Reading a predicted interface: a minibinder on a CoA-binding domain-containing protein

The target is a CoA-binding domain-containing protein, and the sequence shown may be one domain of it.

Target sequence: MATQTTARNFFTLPLFASSGLAYLDYVDGSAVHAWYLSHGLDVTPINPGSSQVTVHKTDYATLPNLSALPSPRQTAVSIITPPAVTRAVLDEARKLGIPAVWMQPGTFDDAVLELALADGAFETVVYGDGGCGGEGWCVLVDGERALKEAGKL

Starting minibinder sequence: GHELKKKARQFKKELEEAEKILDKNVEAFFKVAEKHLKIALADPDLEESDRFNLENFALEVKGFKKKPNVDNMRVLISLIKAVLNKIIN

The two are predicted to dock like this:
């Protein structure tokens, strides 16, 4: 089970990616990406469906997939995709050596979880019941405390 | 034959009814989300971090209306519920 230490460890990484609601053709709004930006974190939005995401009238270029990241082994990934997409994202992340993933509530099923928790797949997996809000670990709810505990807030 | 046509007509009728239910549920999500995000954002007791998250949800909901996708709507609902549960507790 993920713990407060698990969430803290996620934010010890220097780079971040938000694998957002990747099949949307709209360009405005992404609450998780906006959260990262508002906390001054170095975050890259991943969206195969659009070349940009707009947050507060500023456009940010997206990458089509995790393979395009310049430093995957130094990057922690927040996952905000439906389970079928999450499975593909985790498979790619494992092959790239991405050390940490945070799976938001609603983004995984048992098959996805089995992949994420397989021996040697990831150093850090934030998932499941817990967190402040009782709906499971969520960056929007639990991220500030974890960021502070990692010495970055 | 006649029996196949009867089966096809019933199947078509039931698909048309099911389609209305799908459309109604998509419409209901947007009505619920837009109504209650507006109510919550108007509340003076809303903490700054919660206001930030809810404002961004309002933008995401508007984006979803342009091209609804049920799987992505479920994930967005989960995010909204997590923030709401924090506010409640």
């Amino acid at each position: 089970m993920a713990t407060q230490t698990t969430a803290r460890n996620f934010f010890t990484l220097p780079l971040f990616a938000s694998s957002g609601l990747a099949y949307l053709d709209y360009v405005d709004g992404s609450a998780v990406h906006a959260w990262y930006l508002s906390h001054g974190l170095d975050v890259t939005p991943i969206n195969p469906g659009s070349s940009q995401v707009t947050v507060h009238k500023t456009d940010y270029a997206t990458l089509p997939n995790l393979s395009a990241l310049p430093s995957p082994r130094q990057t922690a990934v927040s996952i905000i995709t439906p389970p079928a997409v999450t499975r593909a994202v985790l498979d790619e992340a494992r092959k790239l050596g991405i050390p940490a993933v945070w799976m938001q509530p609603g983004t995984f099923d048992d098959a996805v979880l089995e992949l994420a928790l397989a021996d040697g797949a990831f150093e850090t997996v934030v998932y499941g019941d817990g967190g402040c809000g009782g709906e499971g670990w969520c960056v929007l709810v639990d991220g500030e405390r974890a960021l502070k505990e990692a010495g970055k807030l | 034959g006649h029996e196949l046509k009867k089966k096809a007509r019933q199947f078509k009728k039931e698909l048309e009814e099911a389609e209305k239910i799908l459309d109604k549920n998509v419409e209901a999500f947007f009505k619920v989300a837009e109504k209650h995000l507006k109510i919550a954002l108007a509340d003076p007791d809303l903490e700054e971090s919660d206001r930030f998250n809810l404002e961004n949800f309002a933008l995401e909901v508007k984006g979803f209306k342009k091209k609804p996708n049920v799987d992505n709507m479920r994930v967005l609902i989960s995010l909204i519920k997590a923030v709401l549960n924090k506010i409640i507790n």

The structures here are computer models, and each verdict on binding is likewise computed from the predicted interface, not measured in a laboratory.

Problem: The starting design is the parent, the design each new variant is compared with. The first variant carries Leu79Phe/Asn85Lys, two substitutions on the binder's helix 4. How does it compare?

Solution: It is expected to be a far weaker binder, so the parent stays. In the parent, Leu79 lies against the target's Val32 and Gln104, while Asn85 touches Gly133 and Glu135 and hydrogen-bonds to the backbone of Gly133. In the variant, the model cannot place either new side chain with confidence. Phenylalanine is bulkier than leucine and may fit poorly, but the two changes arrive together and neither can be singled out.

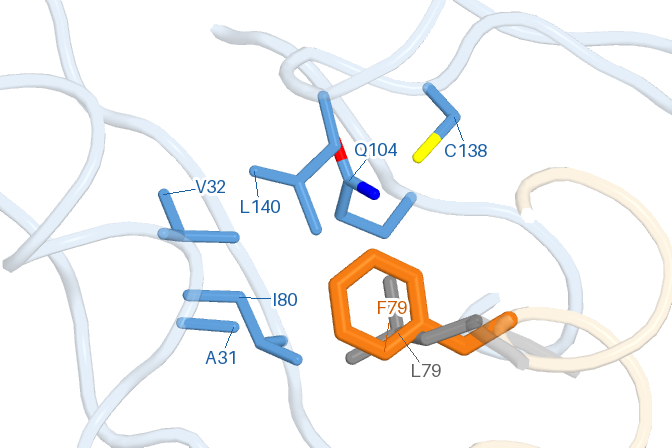
Leu79Phe, with the old side chain in gray, the new one in orange and target residues including Val32, Gln104 and Leu140 in blue. The close-ups each come from a single predicted structure, whose polar contacts are dashed; only those that persist from model to model count as bonds in the text.

Problem: Ala40Leu enlarges a small side chain on the binder's helix 2. What does the extra bulk do?

Solution: This variant is expected to be a far stronger binder, and Ala40Leu is carried forward in the new parent. Yet neither Ala40 nor Leu40 has a steady contact with the target. Elsewhere, the binder's Phe64 now meets the target's Tyr23, and Asn85 gains a hydrogen bond to Glu135. Perhaps the larger nonpolar side chain steadies the binder itself, but the contacts do not show this.

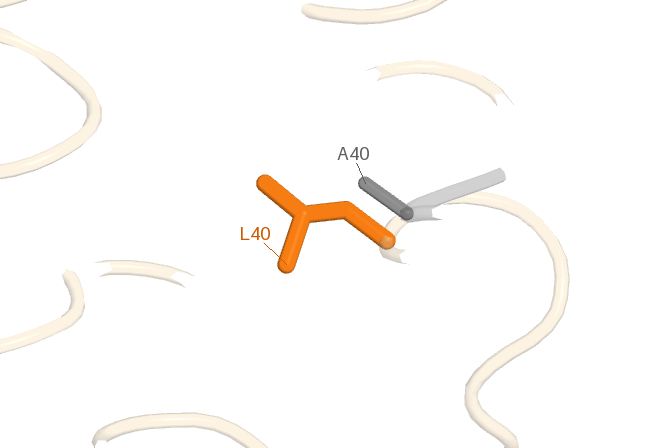
Ala40Leu on helix 2, where no target residue is close enough to be drawn.

Problem: Glu60Tyr replaces an acid on helix 3 with a larger aromatic side chain that still carries a polar group. Is that a good exchange?

Solution: The variant is expected to be a weaker binder, and the parent is kept. Glu60 hydrogen-bonds to the target's Tyr23 and to the backbone of Ala31, and also touches Tyr23, Gly29 and Ser30. Tyr60 keeps the Ala31 bond and reaches Leu21, but gives up Tyr23. The binder's Asn56 also loses its hydrogen bond to the target's His56. One plausible cost is the loss of the negative charge at position 60.

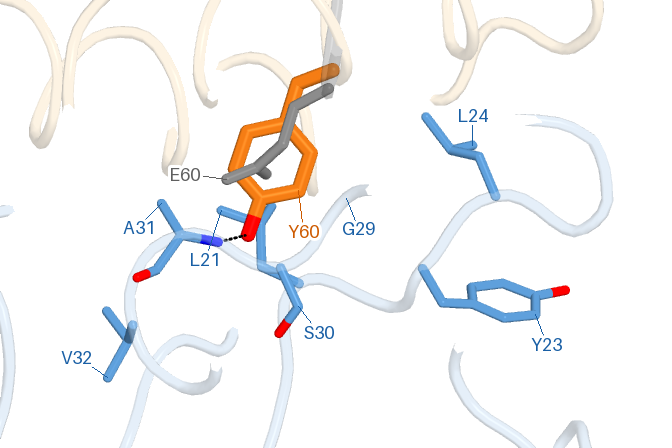
Glu60Tyr beside target residues including Leu21, Tyr23, Ser30 and Ala31.

Problem: Glu47Lys reverses a charge in a binder loop. Does the interface notice?

Solution: Hardly: the variant is expected to bind about as well as the parent, which stays in place. Neither side chain has a steady contact with the target, which may be why the reversal matters little. The one recorded shift is at Phe64, which no longer touches the target's Tyr23.

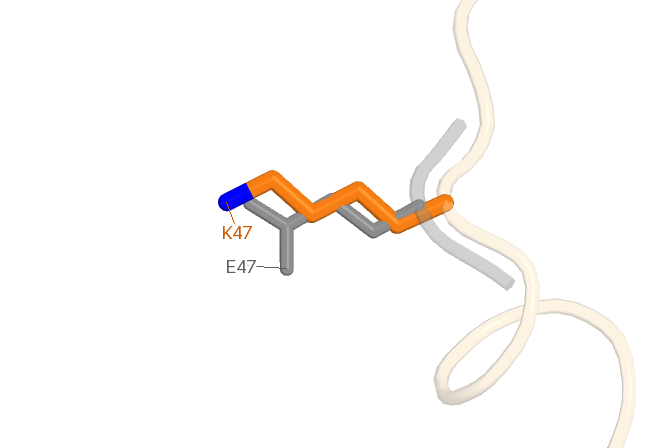
Glu47Lys in its loop, with no target residue close enough to be drawn.

Problem: Ala82Arg/Asn85His puts two larger side chains on helix 4. What do they bring?

Solution: No clear change is expected in binding strength, and the parent remains. Ala82 only touches the target's Cys138. Arg82 forms a salt bridge with Asp142, hydrogen-bonds to the backbone of Cys132 and Gly136, and touches Glu135, Cys138 and Val141. His85, however, keeps only the contacts with Gly133 and Glu135, without Asn85's hydrogen bonds to either. The binder's Lys12 also loses its salt bridge with Glu135, and Ser78 its contact with Pro105. Gains and losses may offset each other.

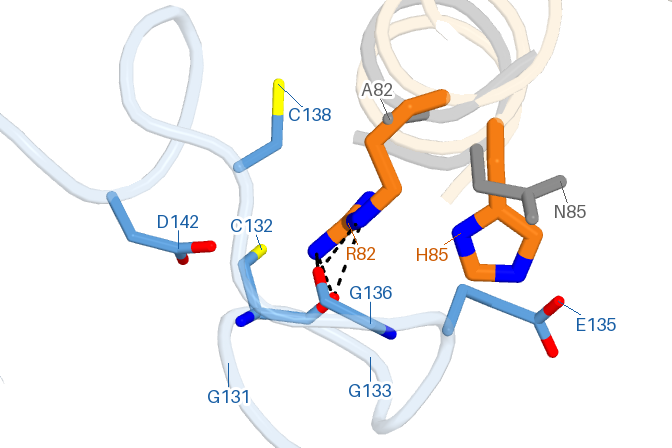
Ala82Arg/Asn85His near target residues including Cys132, Gly133, Glu135 and Asp142.

Problem: Lys12Leu swaps a charged side chain on helix 1 for a nonpolar one. How much hangs on that charge?

Solution: Little, it seems, since the variant is expected to be neither a stronger nor a weaker binder to any clear degree. The parent is retained. Lys12 forms a salt bridge with the target's Glu135, whereas Leu12 has no steady contact. The natural inference is that this salt bridge adds little to the prediction.

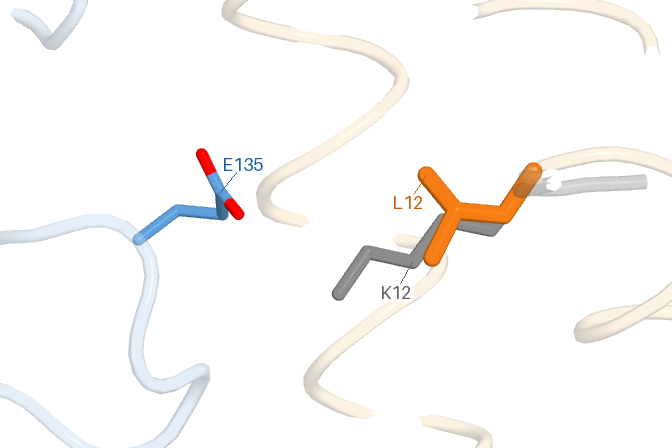
Lys12Leu on helix 1, with the target's Glu135.

Problem: Phe52Tyr adds a hydroxyl group to an aromatic ring on helix 3. Does the added polarity pay?

Solution: The variant is expected to match the parent closely, so nothing is carried forward. Phe52 rests against the target's Ala34, Ser38 and His56. Tyr52 keeps all three neighbors and adds a hydrogen bond to the backbone of Ala34. Both side chains are aromatic and similar in size, which may explain why the site tolerates either.

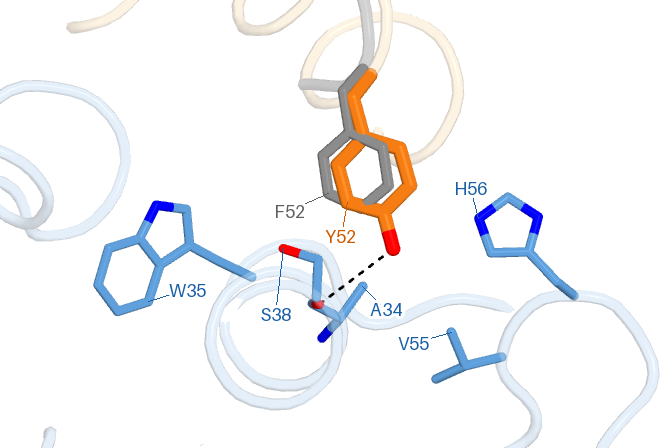
Phe52Tyr beside target residues including Ala34, Ser38 and His56.

Problem: Lys67Phe/Ala82Gln changes a loop residue and a helix 4 residue of the binder together. Where does that leave the design?

Solution: Roughly level with the parent, which is expected to bind about equally well and is kept. Lys67 forms a salt bridge with the target's Asp25; Phe67 merely grazes Tyr26. Gln82 holds on to Cys138 and adds Pro105. Around them, Phe64 loses Tyr23 and Asn85 loses its contact with Gly133, while Leu79 gains Ile80 and Ser78 exchanges its contact with Pro105 for a hydrogen bond to that residue's backbone. The mixed changes may balance, though the separate effects are unknown.

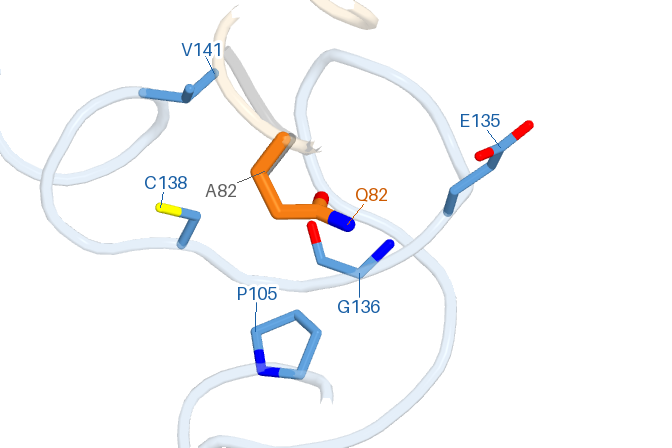
Ala82Gln near target residues including Pro105, Glu135 and Cys138.

Problem: Lys12Ile/Glu60Tyr joins a nonpolar side chain on helix 1 to an aromatic one on helix 3. What is the combined result?

Solution: This variant is expected to be a weaker binder, and the parent stands. Ile12 loses the salt bridge with the target's Glu135. Tyr60 keeps the hydrogen bond to the backbone of Ala31, adds one to Ser30 and touches Leu21, but again loses Tyr23. Glu60Tyr alone is also predicted to weaken binding, while Lys12Leu changes little, so the pattern points toward position 60 without proving it.

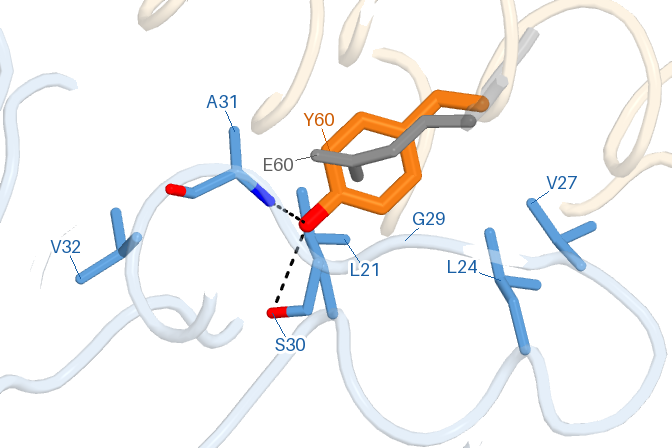
Glu60Tyr in the paired variant, near target residues including Leu21, Ser30 and Ala31.

Problem: Asn72Gly removes a whole side chain from helix 4. Is it missed?

Solution: Not noticeably: the variant is expected to bind about as well as the parent, which continues unchanged. Asn72 touches the target's Tyr23 and Pro82. Gly72 makes only faint contact with Leu21, Tyr23 and Pro82, and the binder's Phe52 loses His56. The side chain at 72 probably contributes little.

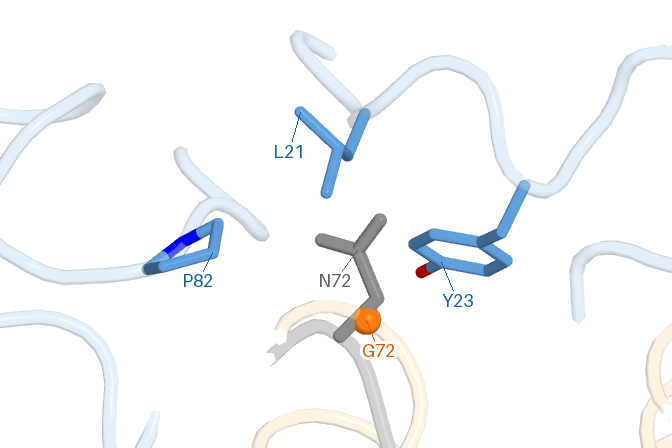
Asn72Gly beside the target's Leu21, Tyr23 and Pro82.

Problem: Asn85Leu replaces a polar side chain on helix 4 with a nonpolar one of similar size. Can the site do without the polarity?

Solution: Apparently so, as the variant is expected to be on a par with the parent. The parent is kept. Asn85 hydrogen-bonds to the target's Glu135 and to the backbone of Gly133, and touches both residues. Leu85 touches only Glu135, and Lys12 loses its salt bridge there. These polar contacts look dispensable in the prediction.

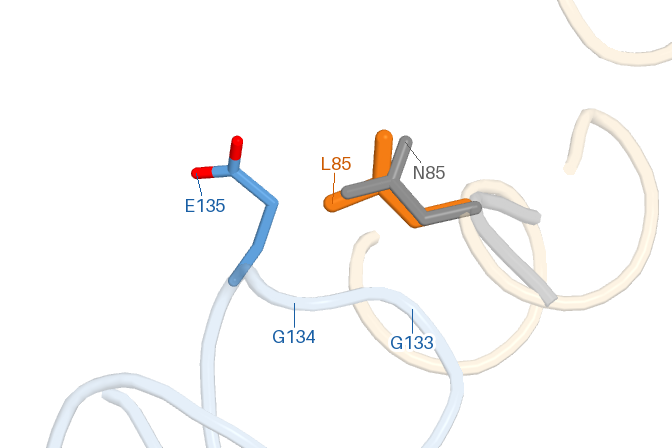
Asn85Leu beside the target's Gly133, Gly134 and Glu135.

Problem: Lys12Arg keeps a positive charge on helix 1 but changes the side chain that carries it. Does the difference matter?

Solution: No real difference in binding is expected, and the parent holds its place. Lys12 pairs with the target's Glu135, while Arg12 shows no steady contact despite its matching charge. As with Lys12Leu, losing the salt bridge seems to cost little.

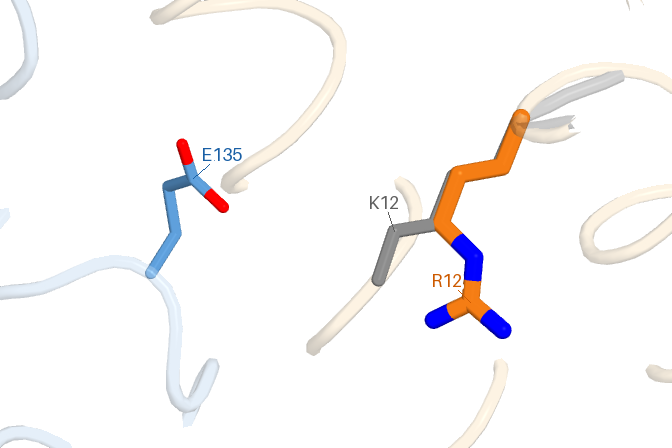
Lys12Arg on helix 1, with the target's Glu135.

Problem: Asn53Asp, on helix 3, hardly alters the side chain's size but makes it negatively charged. Is the site sensitive to that?

Solution: Very: the variant is expected to be a far weaker binder, and the parent is retained. Asn53 touches the target's Leu140 and hydrogen-bonds to its backbone. Asp53 keeps the touch but loses the bond. Lys12 also loses Glu135, though other variants suggest that this matters little. The new charge probably suits this spot poorly.

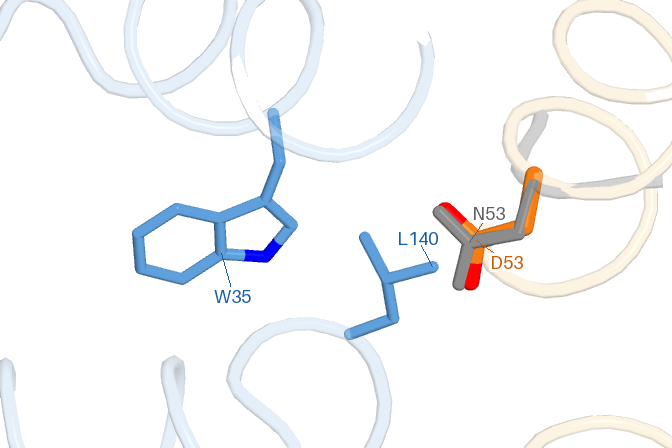
Asn53Asp beside the target's Trp35 and Leu140.

Problem: Leu59Ile/Asn69Asp reshapes a nonpolar side chain on helix 3 and adds a negative charge in a loop. What follows?

Solution: The variant is expected to be a stronger binder, and both substitutions join Ala40Leu in the new parent. The contacts do not explain the gain. Ile59 touches the target's Asp28 just as Leu59 does, and position 69 has no steady contact before or after. Meanwhile Lys12 and Asn85 lose contacts with Glu135, and Leu79 loses Gln104. The two substitutions are not tested apart, so the credit stays shared.

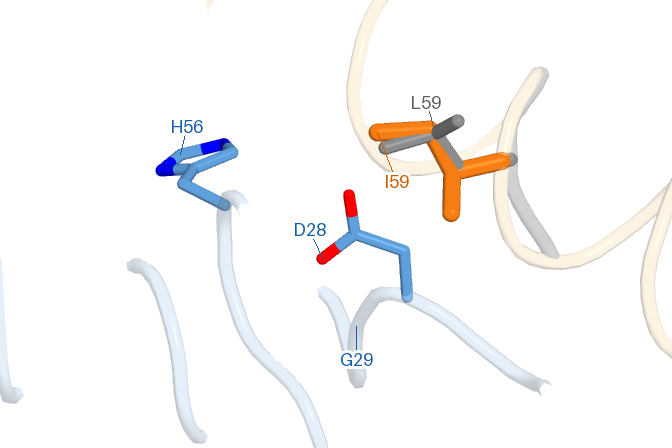
Leu59Ile beside the target's Asp28, Gly29 and His56.

Problem: Glu60Phe puts a fully nonpolar ring on helix 3 in place of an acid. Does the ring earn its place?

Solution: The variant is expected to be a far weaker binder, so the parent remains. Glu60 now touches the target's Ser30 and hydrogen-bonds to the backbone of Ala31. Phe60 touches more residues, namely Leu21, Ala22, Val27, Gly29, Ser30 and Ala31, but has no hydrogen bond. On helix 4, Asn85 also loses its bond to the backbone of Gly133. More contact is not better here; as with Glu60Tyr, the missing acid is a likely reason.

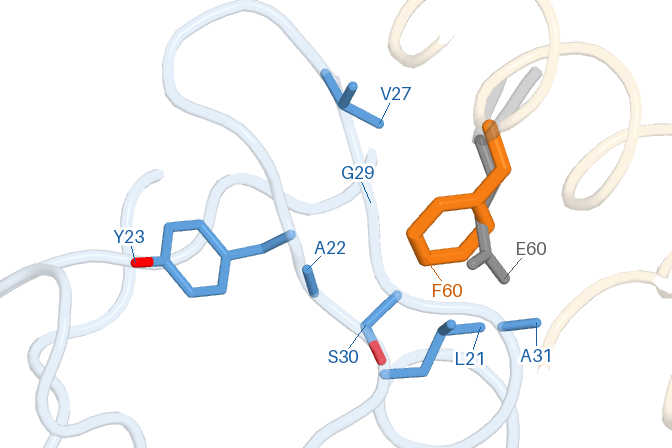
Glu60Phe among target residues including Leu21, Val27, Ser30 and Ala31.

Problem: Asn53Phe/Lys86Ser places a large ring on helix 3 and a small polar side chain on helix 4. How does the pair fare?

Solution: It is expected to be a weaker binder, and the parent is kept. Phe53 still touches the target's Leu140 and adds Trp35, but loses the hydrogen bond to the backbone of Leu140. Ser86 touches Val141, as Lys86 does. Lys12 regains its salt bridge with Glu135, and Leu79 gains Val32 and Ile80, without rescuing the prediction. Losing the polar group at 53 may be the cost, though the pair does not isolate it.

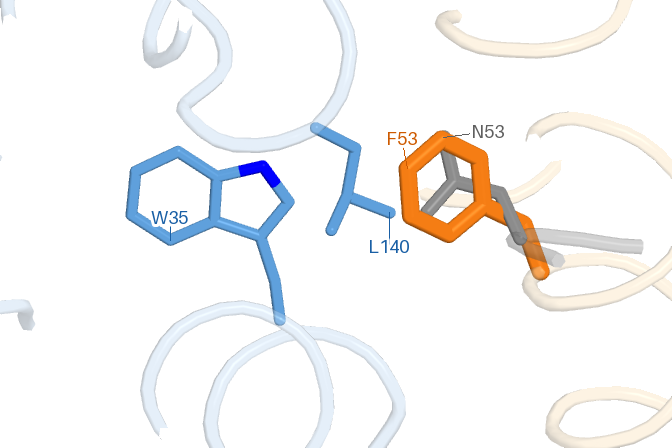
Asn53Phe beside the target's Trp35 and Leu140.

Problem: Phe64Tyr adds a hydroxyl group to a ring near the end of helix 3. Is it an improvement?

Solution: Neither gain nor loss is expected, and the parent stays. Phe64 lies against the target's Leu21, and Tyr64 touches it only lightly. The two rings are similar in size, which may be why the exchange is tolerated.

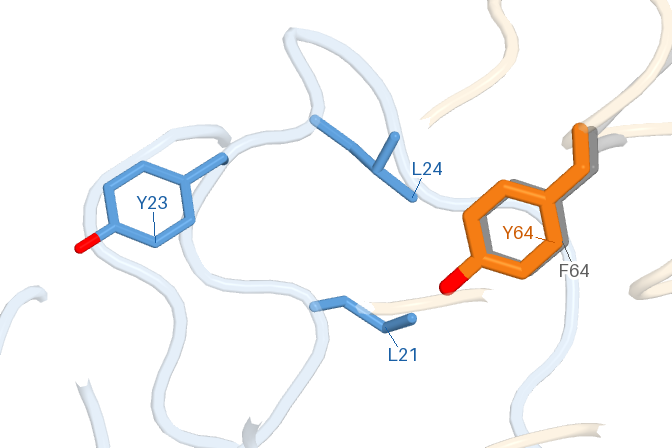
Phe64Tyr near the target's Leu21, Tyr23 and Leu24.

Problem: Glu60Arg/Lys67Tyr reverses a charge on helix 3 and puts an aromatic ring in the following loop. What becomes of the interface?

Solution: The variant is expected to be a far weaker binder, and the parent is unchanged. Glu60's contact with the target's Ser30 and its hydrogen bond to the backbone of Ala31 disappear; Arg60 bonds to the backbone of Asp28 instead. Tyr67 keeps Leu24 and adds Tyr26, and Leu79 gains Val32, Ile80 and Gln104. The reversed charge at 60 is a plausible cause, but Lys67Tyr is not tested alone.

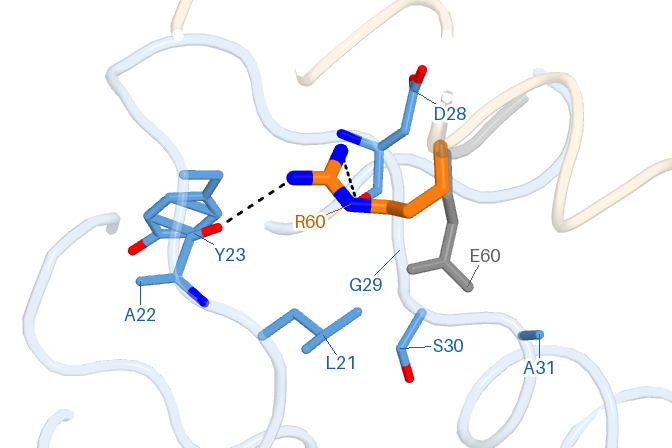
Glu60Arg beside target residues including Asp28, Ser30 and Ala31.

The best design is therefore the starting one with Ala40Leu/Leu59Ile/Asn69Asp, and it is expected to be a far stronger binder than the start.

Final minibinder sequence: GHELKKKARQFKKELEEAEKILDKNVEAFFKVAEKHLKILLADPDLEESDRFNLENFAIEVKGFKKKPDVDNMRVLISLIKAVLNKIIN

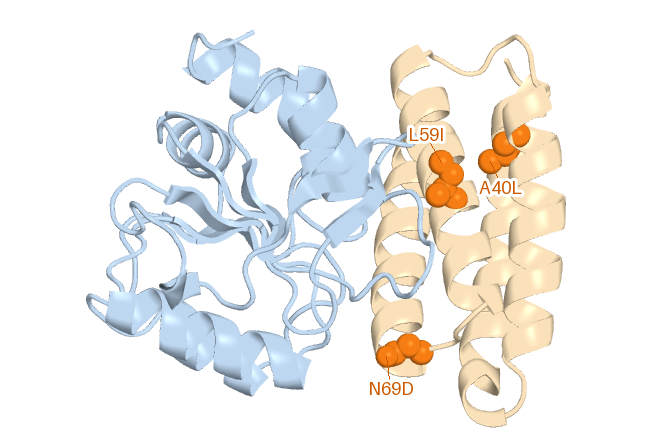
The whole final complex, with the target in pale blue, the binder in pale orange and the side chains that differ from the start as orange spheres.

What does this target want from a binder? The predictions favor a helix 3 that combines aromatic and polar side chains. Phe52 and Phe57 cover the target's Ala31, Ala34, Ser38 and Leu140; position 52 accepts tyrosine as well, while 57 is untested. Position 53 favors a neutral, polar asparagine that can bond to the backbone of Leu140: aspartate is predicted to be much worse, and phenylalanine fares worse in a paired variant. Position 60 favors glutamate, bonding to the backbone of Ala31. Avoid tyrosine and phenylalanine there, and be wary of arginine, which is tested only alongside another change. Position 64 accepts either phenylalanine or tyrosine against Leu21.

Helix 4 adds mostly small or nonpolar contacts, with Val75 near Ile80, Thr81 and Pro82, Ser78 near Pro105, and Val83 near Leu140, all untested. Positions 12, 72 and 85 tolerate change, although Leu79Phe/Asn85Lys is a pairing to avoid. Finally, look beyond direct contacts: Ala40Leu brings a large predicted gain without touching the target, and Leu59Ile/Asn69Asp brings a further one that the contacts leave unexplained.